User: The target is small ribosomal subunit protein bS6 from Methylibium petroleiphilum: MRHYEIVLLIHPDQSEQVPAMLERYKGLVTAAGGKVHRVEDWGRRQLAYLINKLAKAHYLCLNIECSKETLLELETGFKFNDAVLRHLTVVKSKAETAPSIMMKAVEREESRKAPQPQEAAA

The starting nanobody is: QVQLQESGGGLVQAGGSLRLSCAASGGFTAADPFGWFRQAPGKEREFVAASDLLFGRTYYADSVRGRFTISRDNAKNTVYLEMNSLKPEDTAVYYCAAALPGALHPRGPEDYDFWGQGTQVTVSS

Folding the sequences together gives this model.
């Protein structure tokens, strides 16, 4: 068993399917005796380069503990799912459970762009 | 928090080679791209090289093209800069930088969120 961090770039028109995709990936990990330590949704973000004429993607980050066989199964699923545009897998030395630095940056961006309080009170 | 630590700098004669390393630690997320920048005394920090694995691209400043090679070892969370055919003009403090995934301008320092402390490279004539 090793720890992995996986960044997924999901087709921006498939954001509604993200919860179902995540449950399926988490299920693959847990059914094989692995663990899902953290799941983060970084939202739709601008791409540095167009992918299939797309300028944005929905970013996800999974931190899992699983066998190499389970990782290969997950990555095969990414390759055969048209909604998954790209992925990046990094080996980690330990479980990551606290919010990532990227998630903290996303939360700061959301705070700056948070809806103004509805004018109901003012 | 992400911490970046450069190493491998030093004094080398013109025509020589060095390999810089940048080790990432802390709550390191799969940052992408990683870049190398340098700053000579009295000059602005300039782009040297970057590696963007999500898009399968590498970038080099014209002044280092063909002489420097960036590479990345994700198992060790380490980025390297192989510097060959060094010139006195390459003398600078070299900085490693990392961006949150989705950075739009890998050559631009404004897109990089995390920076190392720098390592001195001095190329004698």
């Amino acid at each position: 068993m090793r720890h992995y961090e996986i960044v997924l770039l999901i087709h921006p028109d498939q954001s509604e399917q993200v919860p179902a995709m995540l449950e399926r990936y988490k299920g693959l990990v847990t059914a094989a005796g692995g663990k899902v330590h953290r799941v983060e949704d970084w939202g739709r973000r601008q791409l540095a380069y167009l992918i299939n004429k797309l300028a944005k993607a929905h970013y996800l980050c999974l931190n899992i503990e699983c066998s190499k066989e389970t990782l290969l199964e997950l990555e095969t699923g990414f390759k055969f799912n048209d909604a998954v545009l790209r992925h990046l897998t990094v080996v980690k030395s330990k479980a990551e459970t606290a919010p990532s630095i990227m998630m903290k940056a996303v939360e700061r961006e959301e705070s700056r762009k948070a809806p103004q309080p509805q004018e109901a009170a003012a | 928090q992400v911490q970046l630590q450069e190493s491998g700098g030093g004094l080398v004669q013109a025509g020589g080679s060095l390999r810089l390393s940048c080790a990432a630690s802390g709550g390191f997320t799969a940052a992408d791209p990683f870049g190398w920048f340098r700053q000579a005394p009295g000059k602005e920090r300039e782009f040297v090289a970057a590696s963007d694995l999500l898009f399968g691209r590498t970038y080099y400043a014209d002044s280092v093209r063909g002489r420097f090679t960036i590479s990345r070892d994700n198992a060790k969370n380490t980025v390297y800069l192989e510097m060959n055919s060094l010139k006195p003009e390459d003398t600078a403090v070299y900085y490693c930088a990392a961006a949150l995934p989705g950075a739009l301008h890998p050559r631009g320092p404004e897109d990089y969120d995390f920076w190392g402390q720098g390592t001195q490279v001095t190329v004698s004539s």

Where does it sit?

Model: All structures and binding effects here are computed predictions, not measurements. With each chain numbered sequentially, the binder's CDR1 and CDR2 meet target strand residues E5, L9, L88 and V90, and CDR2 also covers the target's L47–I51 loop. CDR3 reaches target W42, Q46, Y59, I101 and M102. Each variant is compared with the parent, the best design so far.

User: What do binder edits T29->W and F114->H do?

Model: T29 in CDR1 grazes target E5 and K92, and F114 in CDR3 packs against target I101. Predicted affinity falls. No reliable pose emerges, and either added bulk or a lost hydrophobic contact could be responsible.

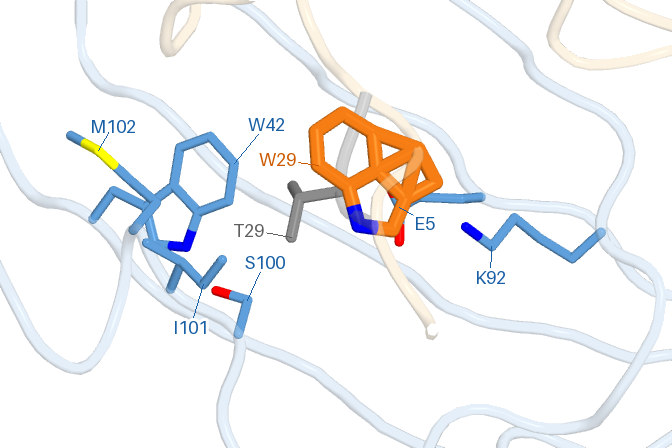
T29->W near target E5, W42 and K92, with the old side chain gray, the new one orange and target residues blue. Throughout, dashed lines are the polar contacts of just the one model drawn; the text follows the consensus of the predictions, so the two can differ.

User: And F28->W with L53->P?

Model: F28 in CDR1 brushes target E5 and K92, while L53 in CDR2 rests on target L88. This is a far better predicted binder and becomes the parent. W28 packs against target I101, P53 only skims L88, and binder G27 and A75 gain backbone hydrogen bonds to target I101 and S93. The binder seems to settle differently, though this variant cannot separate the edits.

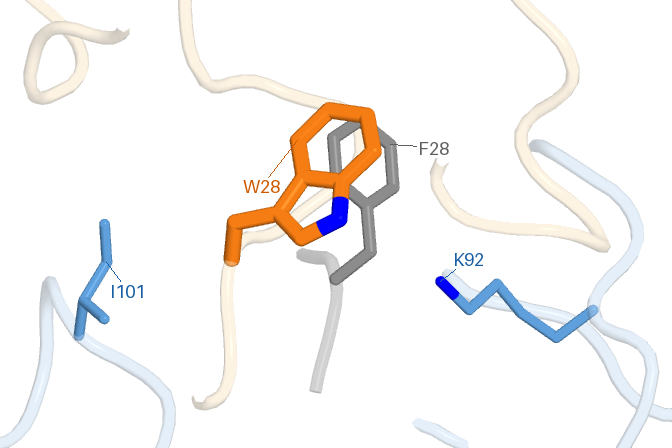
F28->W with target K92 and I101.

User: What about A30->K, R57->T and G102->Q?

Model: A30 hydrogen-bonds through its backbone to target E5 and packs on V90. R57 lies against target Y49, and G102 grazes target Q46 and Y59. Predicted affinity falls sharply. No dependable pose remains; lysine may crowd the strands, but any of the edits could contribute.

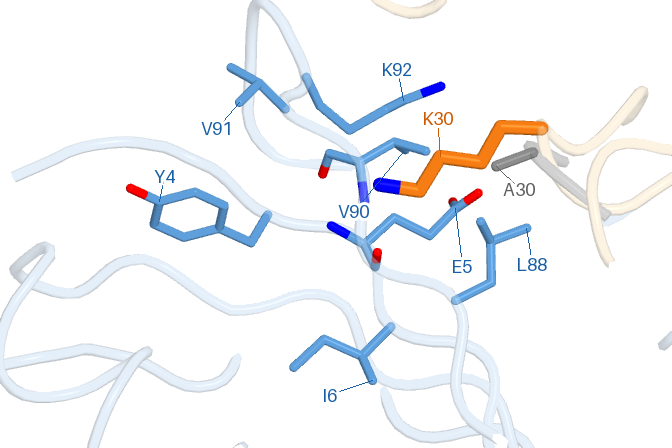
A30->K laid onto the parent's pose, near target E5, L88 and V90.

User: G102->L alone?

Model: G102 in CDR3 has just that light contact with target Q46 and Y59. The edit is predicted to be damaging. Leucine reaches target R45 and M102, but in this parent those contacts may not repay the loss of glycine's flexibility.

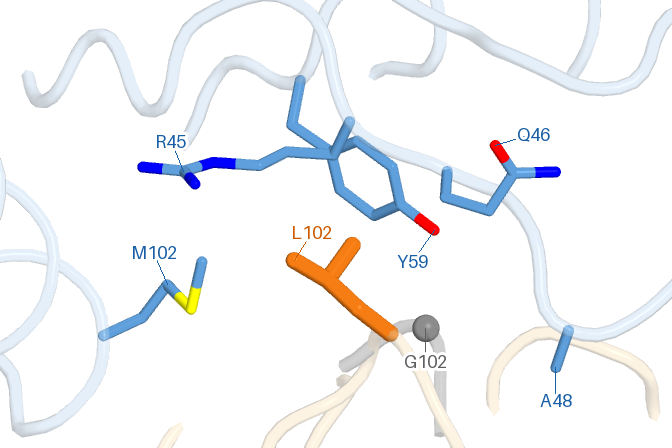
G102->L among target R45, Q46, Y59 and M102.

User: How do Y59->N and P101->S fare?

Model: Binder Y59 hydrogen-bonds to target Y49, and P101 packs against target W42, Y59 and M102. The variant is a much poorer predicted binder. It has no convincing pose, perhaps because small polar residues replace neither tyrosine's reach nor proline's rigid, nonpolar ring.

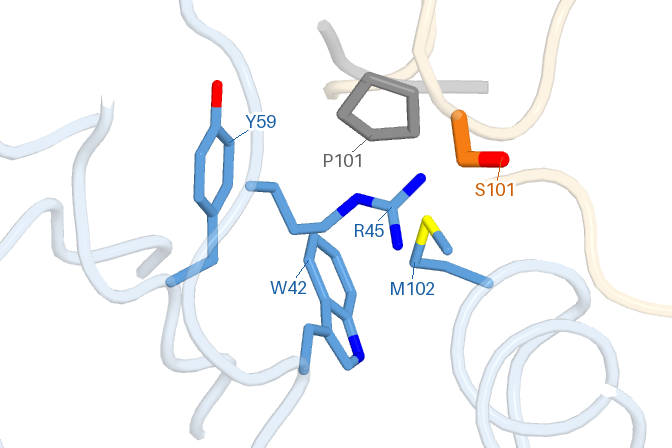
P101->S laid onto the parent's pose, near target W42, Y59 and M102.

User: What does L100->V do?

Model: L100 in CDR3 packs against target helix residues I101 and M102. Predicted affinity falls. Valine keeps M102 but loses I101, suggesting that it is too short in this parent's pose.

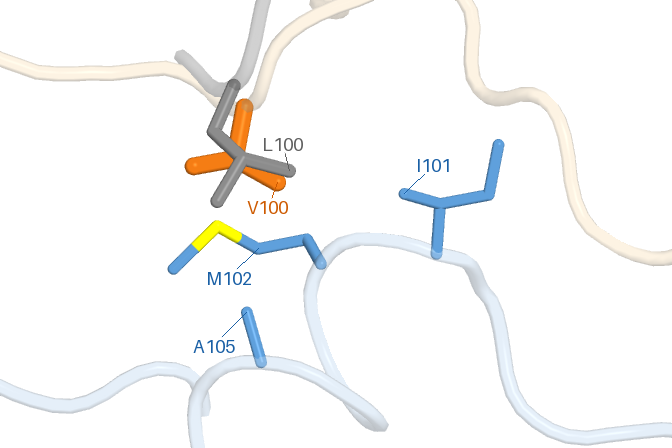
L100->V beside target I101 and M102.

User: And L54->F?

Model: L54 in CDR2 nestles among target V7, L9, Y59 and L88, with a backbone hydrogen bond to R86. The edit is predicted to be severely damaging. Phenylalanine packs on R86 but loses that bond and target Y59, while binder G27 and L100 lose their links to target I101. The larger ring probably shifts the whole binder.

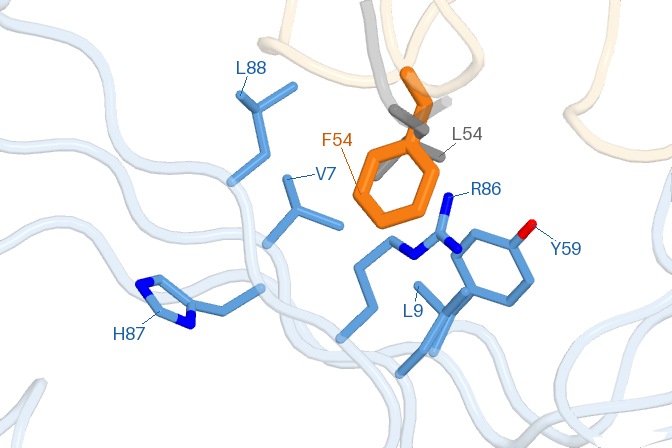
L54->F among target V7, L9, R86 and L88.

User: What if L54->F comes with D32->S and P53->I?

Model: Next to L54's hydrophobic patch, P53 skims target L88, while D32 in CDR1 grazes target I101. Predicted affinity drops steeply. S32 and I53 remain marginal contacts, F54 packs as it does alone, and binder F55 loses target L47. The added edits apparently fail to make room for the ring.

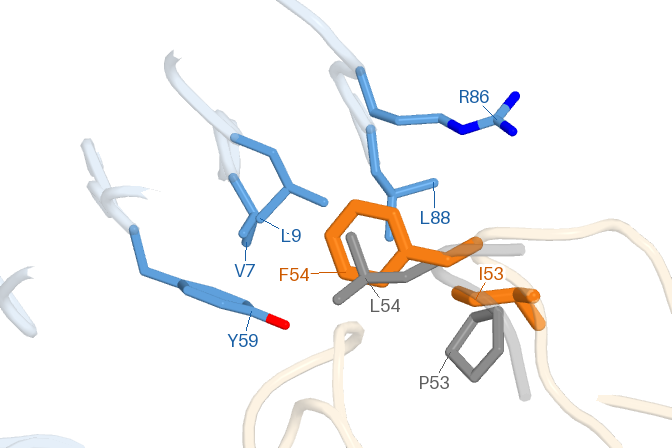
L54->F and P53->I near target V7, L9 and L88.

User: What about G27->D?

Model: G27 in CDR1 makes a backbone-to-backbone hydrogen bond with target I101. This is a far poorer predicted binder. Aspartate keeps the bond and adds a salt bridge to target K104, but binder framework residues A75 and N77 lose hydrogen bonds to target S93 and K92. An exposed salt bridge may be worth little if the framework is displaced.

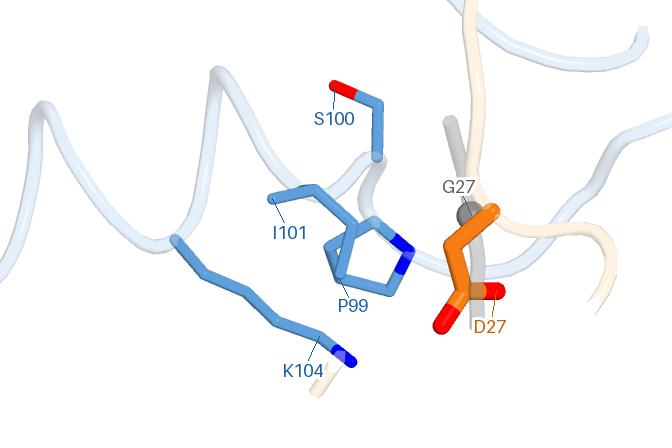
G27->D beside target I101 and K104.

User: A30->W with L54->G?

Model: A30 sits against target E5 and V90, and L54 fills the patch around target V7, L9 and L88. The pair is predicted to be highly damaging. No trustworthy pose is found, plausibly because one edit crowds a close contact while the other leaves a cavity.

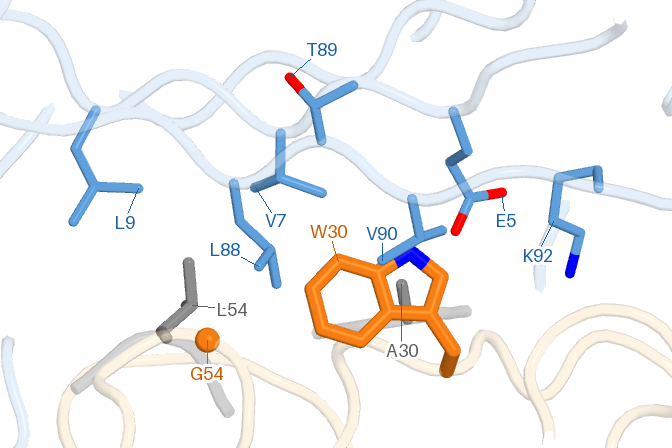
A30->W and L54->G laid onto the parent's pose, near target E5, L9, L88 and V90.

User: How about L100->F and P101->A?

Model: L100 touches target I101 and M102, and P101 touches target W42, Y59 and M102. Predicted affinity falls a long way. F100 also reaches target A105, but A101 only brushes proline's partners, and binder L54 loses target L88. Extra reach seemingly cannot offset looser packing.

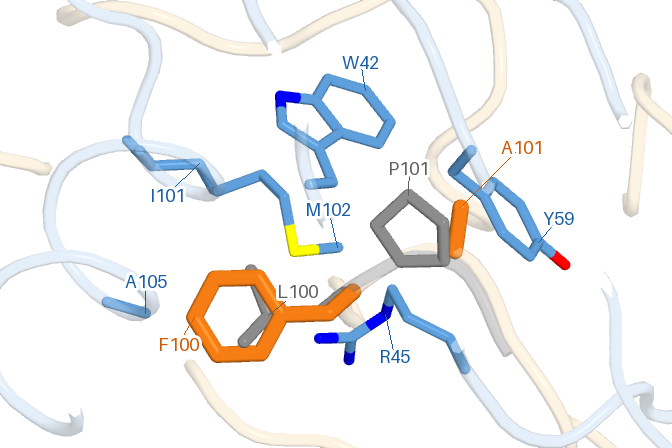
P101->A and L100->F near target W42, Y59, I101 and M102.

User: What happens with W28->F?

Model: W28 packs against target I101. Predicted affinity rises, and this becomes the parent. Phenylalanine only grazes target K92 and I101, so contacts do not explain the gain. L53->P is now the sole difference from the start, which credits it with the earlier improvement; proline may hold CDR2 in a suitable shape.

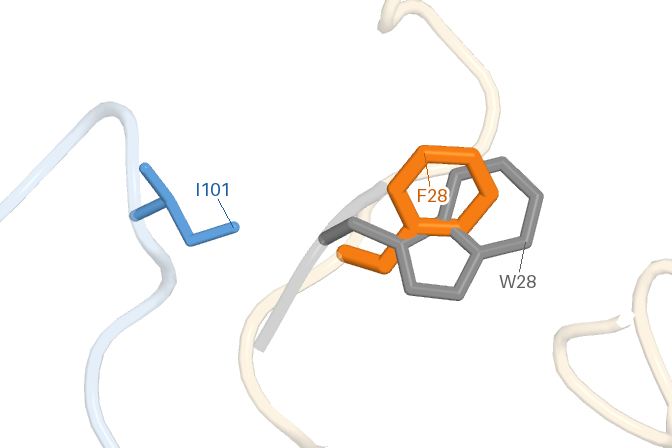
W28->F beside target I101.

User: And F55->V with G102->Y?

Model: F55 in CDR2 spans target L47, A48, Y49, I51 and R86, while G102 brushes target Q46 and Y59. The variant is a poorer predicted binder. V55 keeps only Y49, which binder R57 loses, and Y102 meets target R45 and M102. Valine is probably too small to cover the loop, though its effect is not isolated.

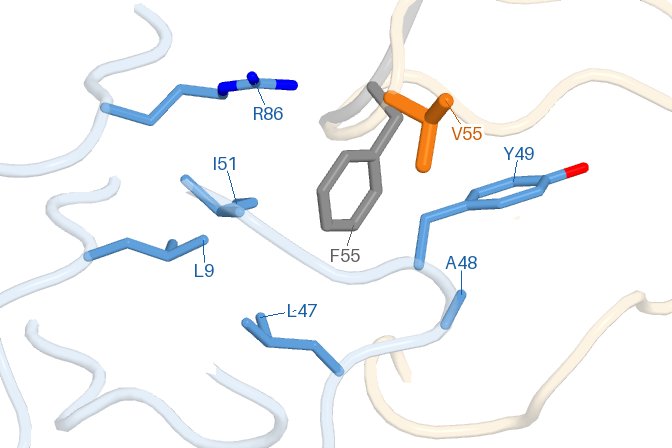
F55->V beside target L47, A48, Y49 and I51.

User: What of P53->R, L54->Q and G102->V?

Model: P53 skims target L88, L54 packs on target L9, Y59 and L88, and G102 grazes target Q46 and Y59. Together the edits are predicted to be very damaging. R53 makes only glancing contacts, V102 meets target R45, and Q54 hydrogen-bonds to target Y59 but loses L9. Polar side chains likely suit this hydrophobic patch poorly.

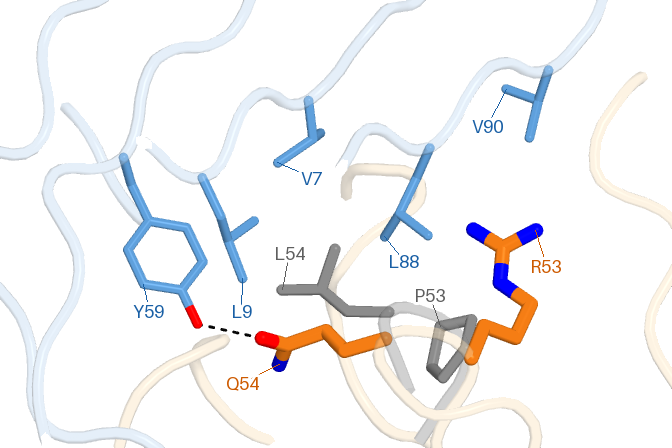
L54->Q and P53->R near target L9, Y59 and L88.

User: T29->I, R57->F and L100->Y?

Model: T29 rests on target W42, R57 on target Y49, and L100 on target I101 and M102. Predicted affinity falls heavily. All those contacts persist, with I29 adding target E5 and Y100 adding target A105, so the contacts leave the loss unexplained.

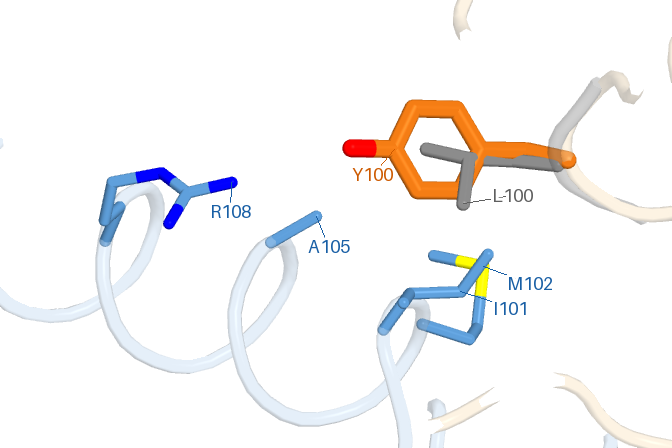
L100->Y beside target I101, M102 and A105.

User: What about P33->V, L100->V and G102->L?

Model: P33 in CDR1 has no consistent target contact, L100 packs on target I101 and M102, and G102 grazes target Q46 and Y59. This is a better predicted binder and becomes the parent. V33 still makes no lasting contact, V100 holds both helix residues, L102 packs against target Y59, and binder A31 gains target W42. Each CDR3 edit was predicted to be damaging alone in the W28 parent, so their fit probably depends on each other, on V33 or on F28.

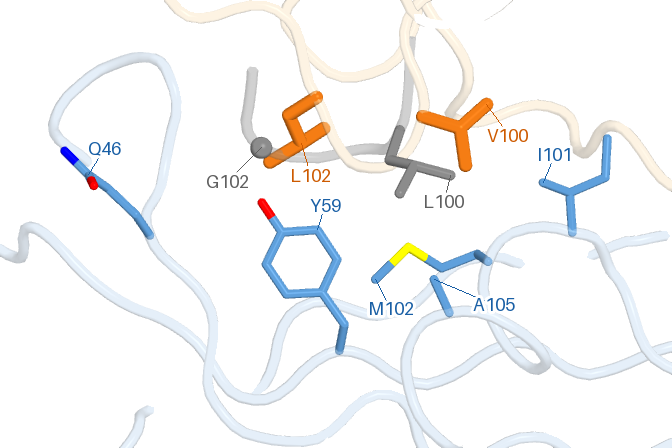
L100->V and G102->L near target Y59, I101 and M102.

User: And P53->T?

Model: P53 now packs against target L88. Predicted affinity falls. Threonine keeps that contact, suggesting that proline's value lies in restraining the backbone.

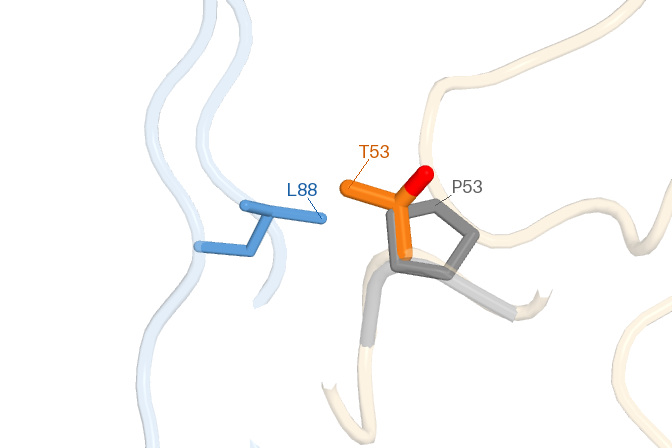
P53->T beside target L88.

User: Which design is best overall?

Model: The one carrying P33->V, L53->P, L100->V and G102->L, a far better predicted binder than the start, with a confidently modelled interface: QVQLQESGGGLVQAGGSLRLSCAASGGFTAADVFGWFRQAPGKEREFVAASDPLFGRTYYADSVRGRFTISRDNAKNTVYLEMNSLKPEDTAVYYCAAAVPLALHPRGPEDYDFWGQGTQVTVSS

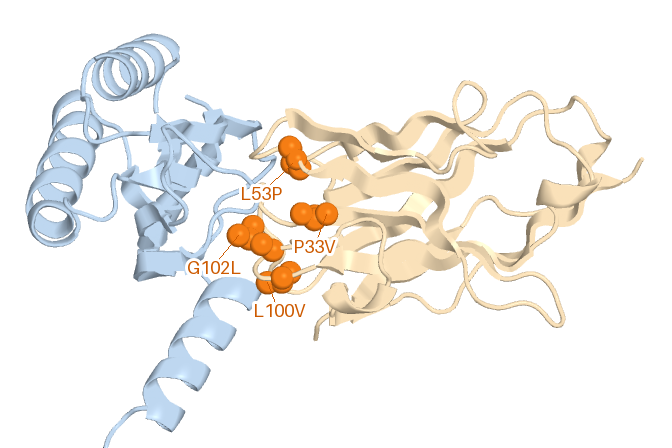
The final complex, target pale blue and binder pale orange, with side chains that differ from the start as orange spheres.

User: What does this target want from a binder?

Model: The predictions favor closely fitted hydrophobic side chains on well-shaped loops. In the binder's CDR2, that means proline at 53, leucine at 54 against target V7, L9 and L88, and a broad aromatic such as F55 over the target's L47–I51 loop. Binder R57 and Y59 engage target Y49.

In CDR1 they favor small G27 and A30, whose backbones hydrogen-bond to target I101 and E5, and phenylalanine over tryptophan at 28. Binder framework residues N74, A75 and N77 add hydrogen bonds to target K92 and S93. In CDR3, nonpolar V100, P101 and F114 cover target I101 and M102, and L102 meets target Y59, though V100 and L102 are favored only in the combination with V33 and F28.

The predictions argue against a larger ring at binder position 54, aspartate at 27 and replacing P53. Combined edits also cast doubt on bulk at 30, aromatics at 100, glycine or glutamine at 54 and smaller residues at 55 or 101. Extra contacts alone are a poor guide to predicted affinity here, especially when they cost existing ones.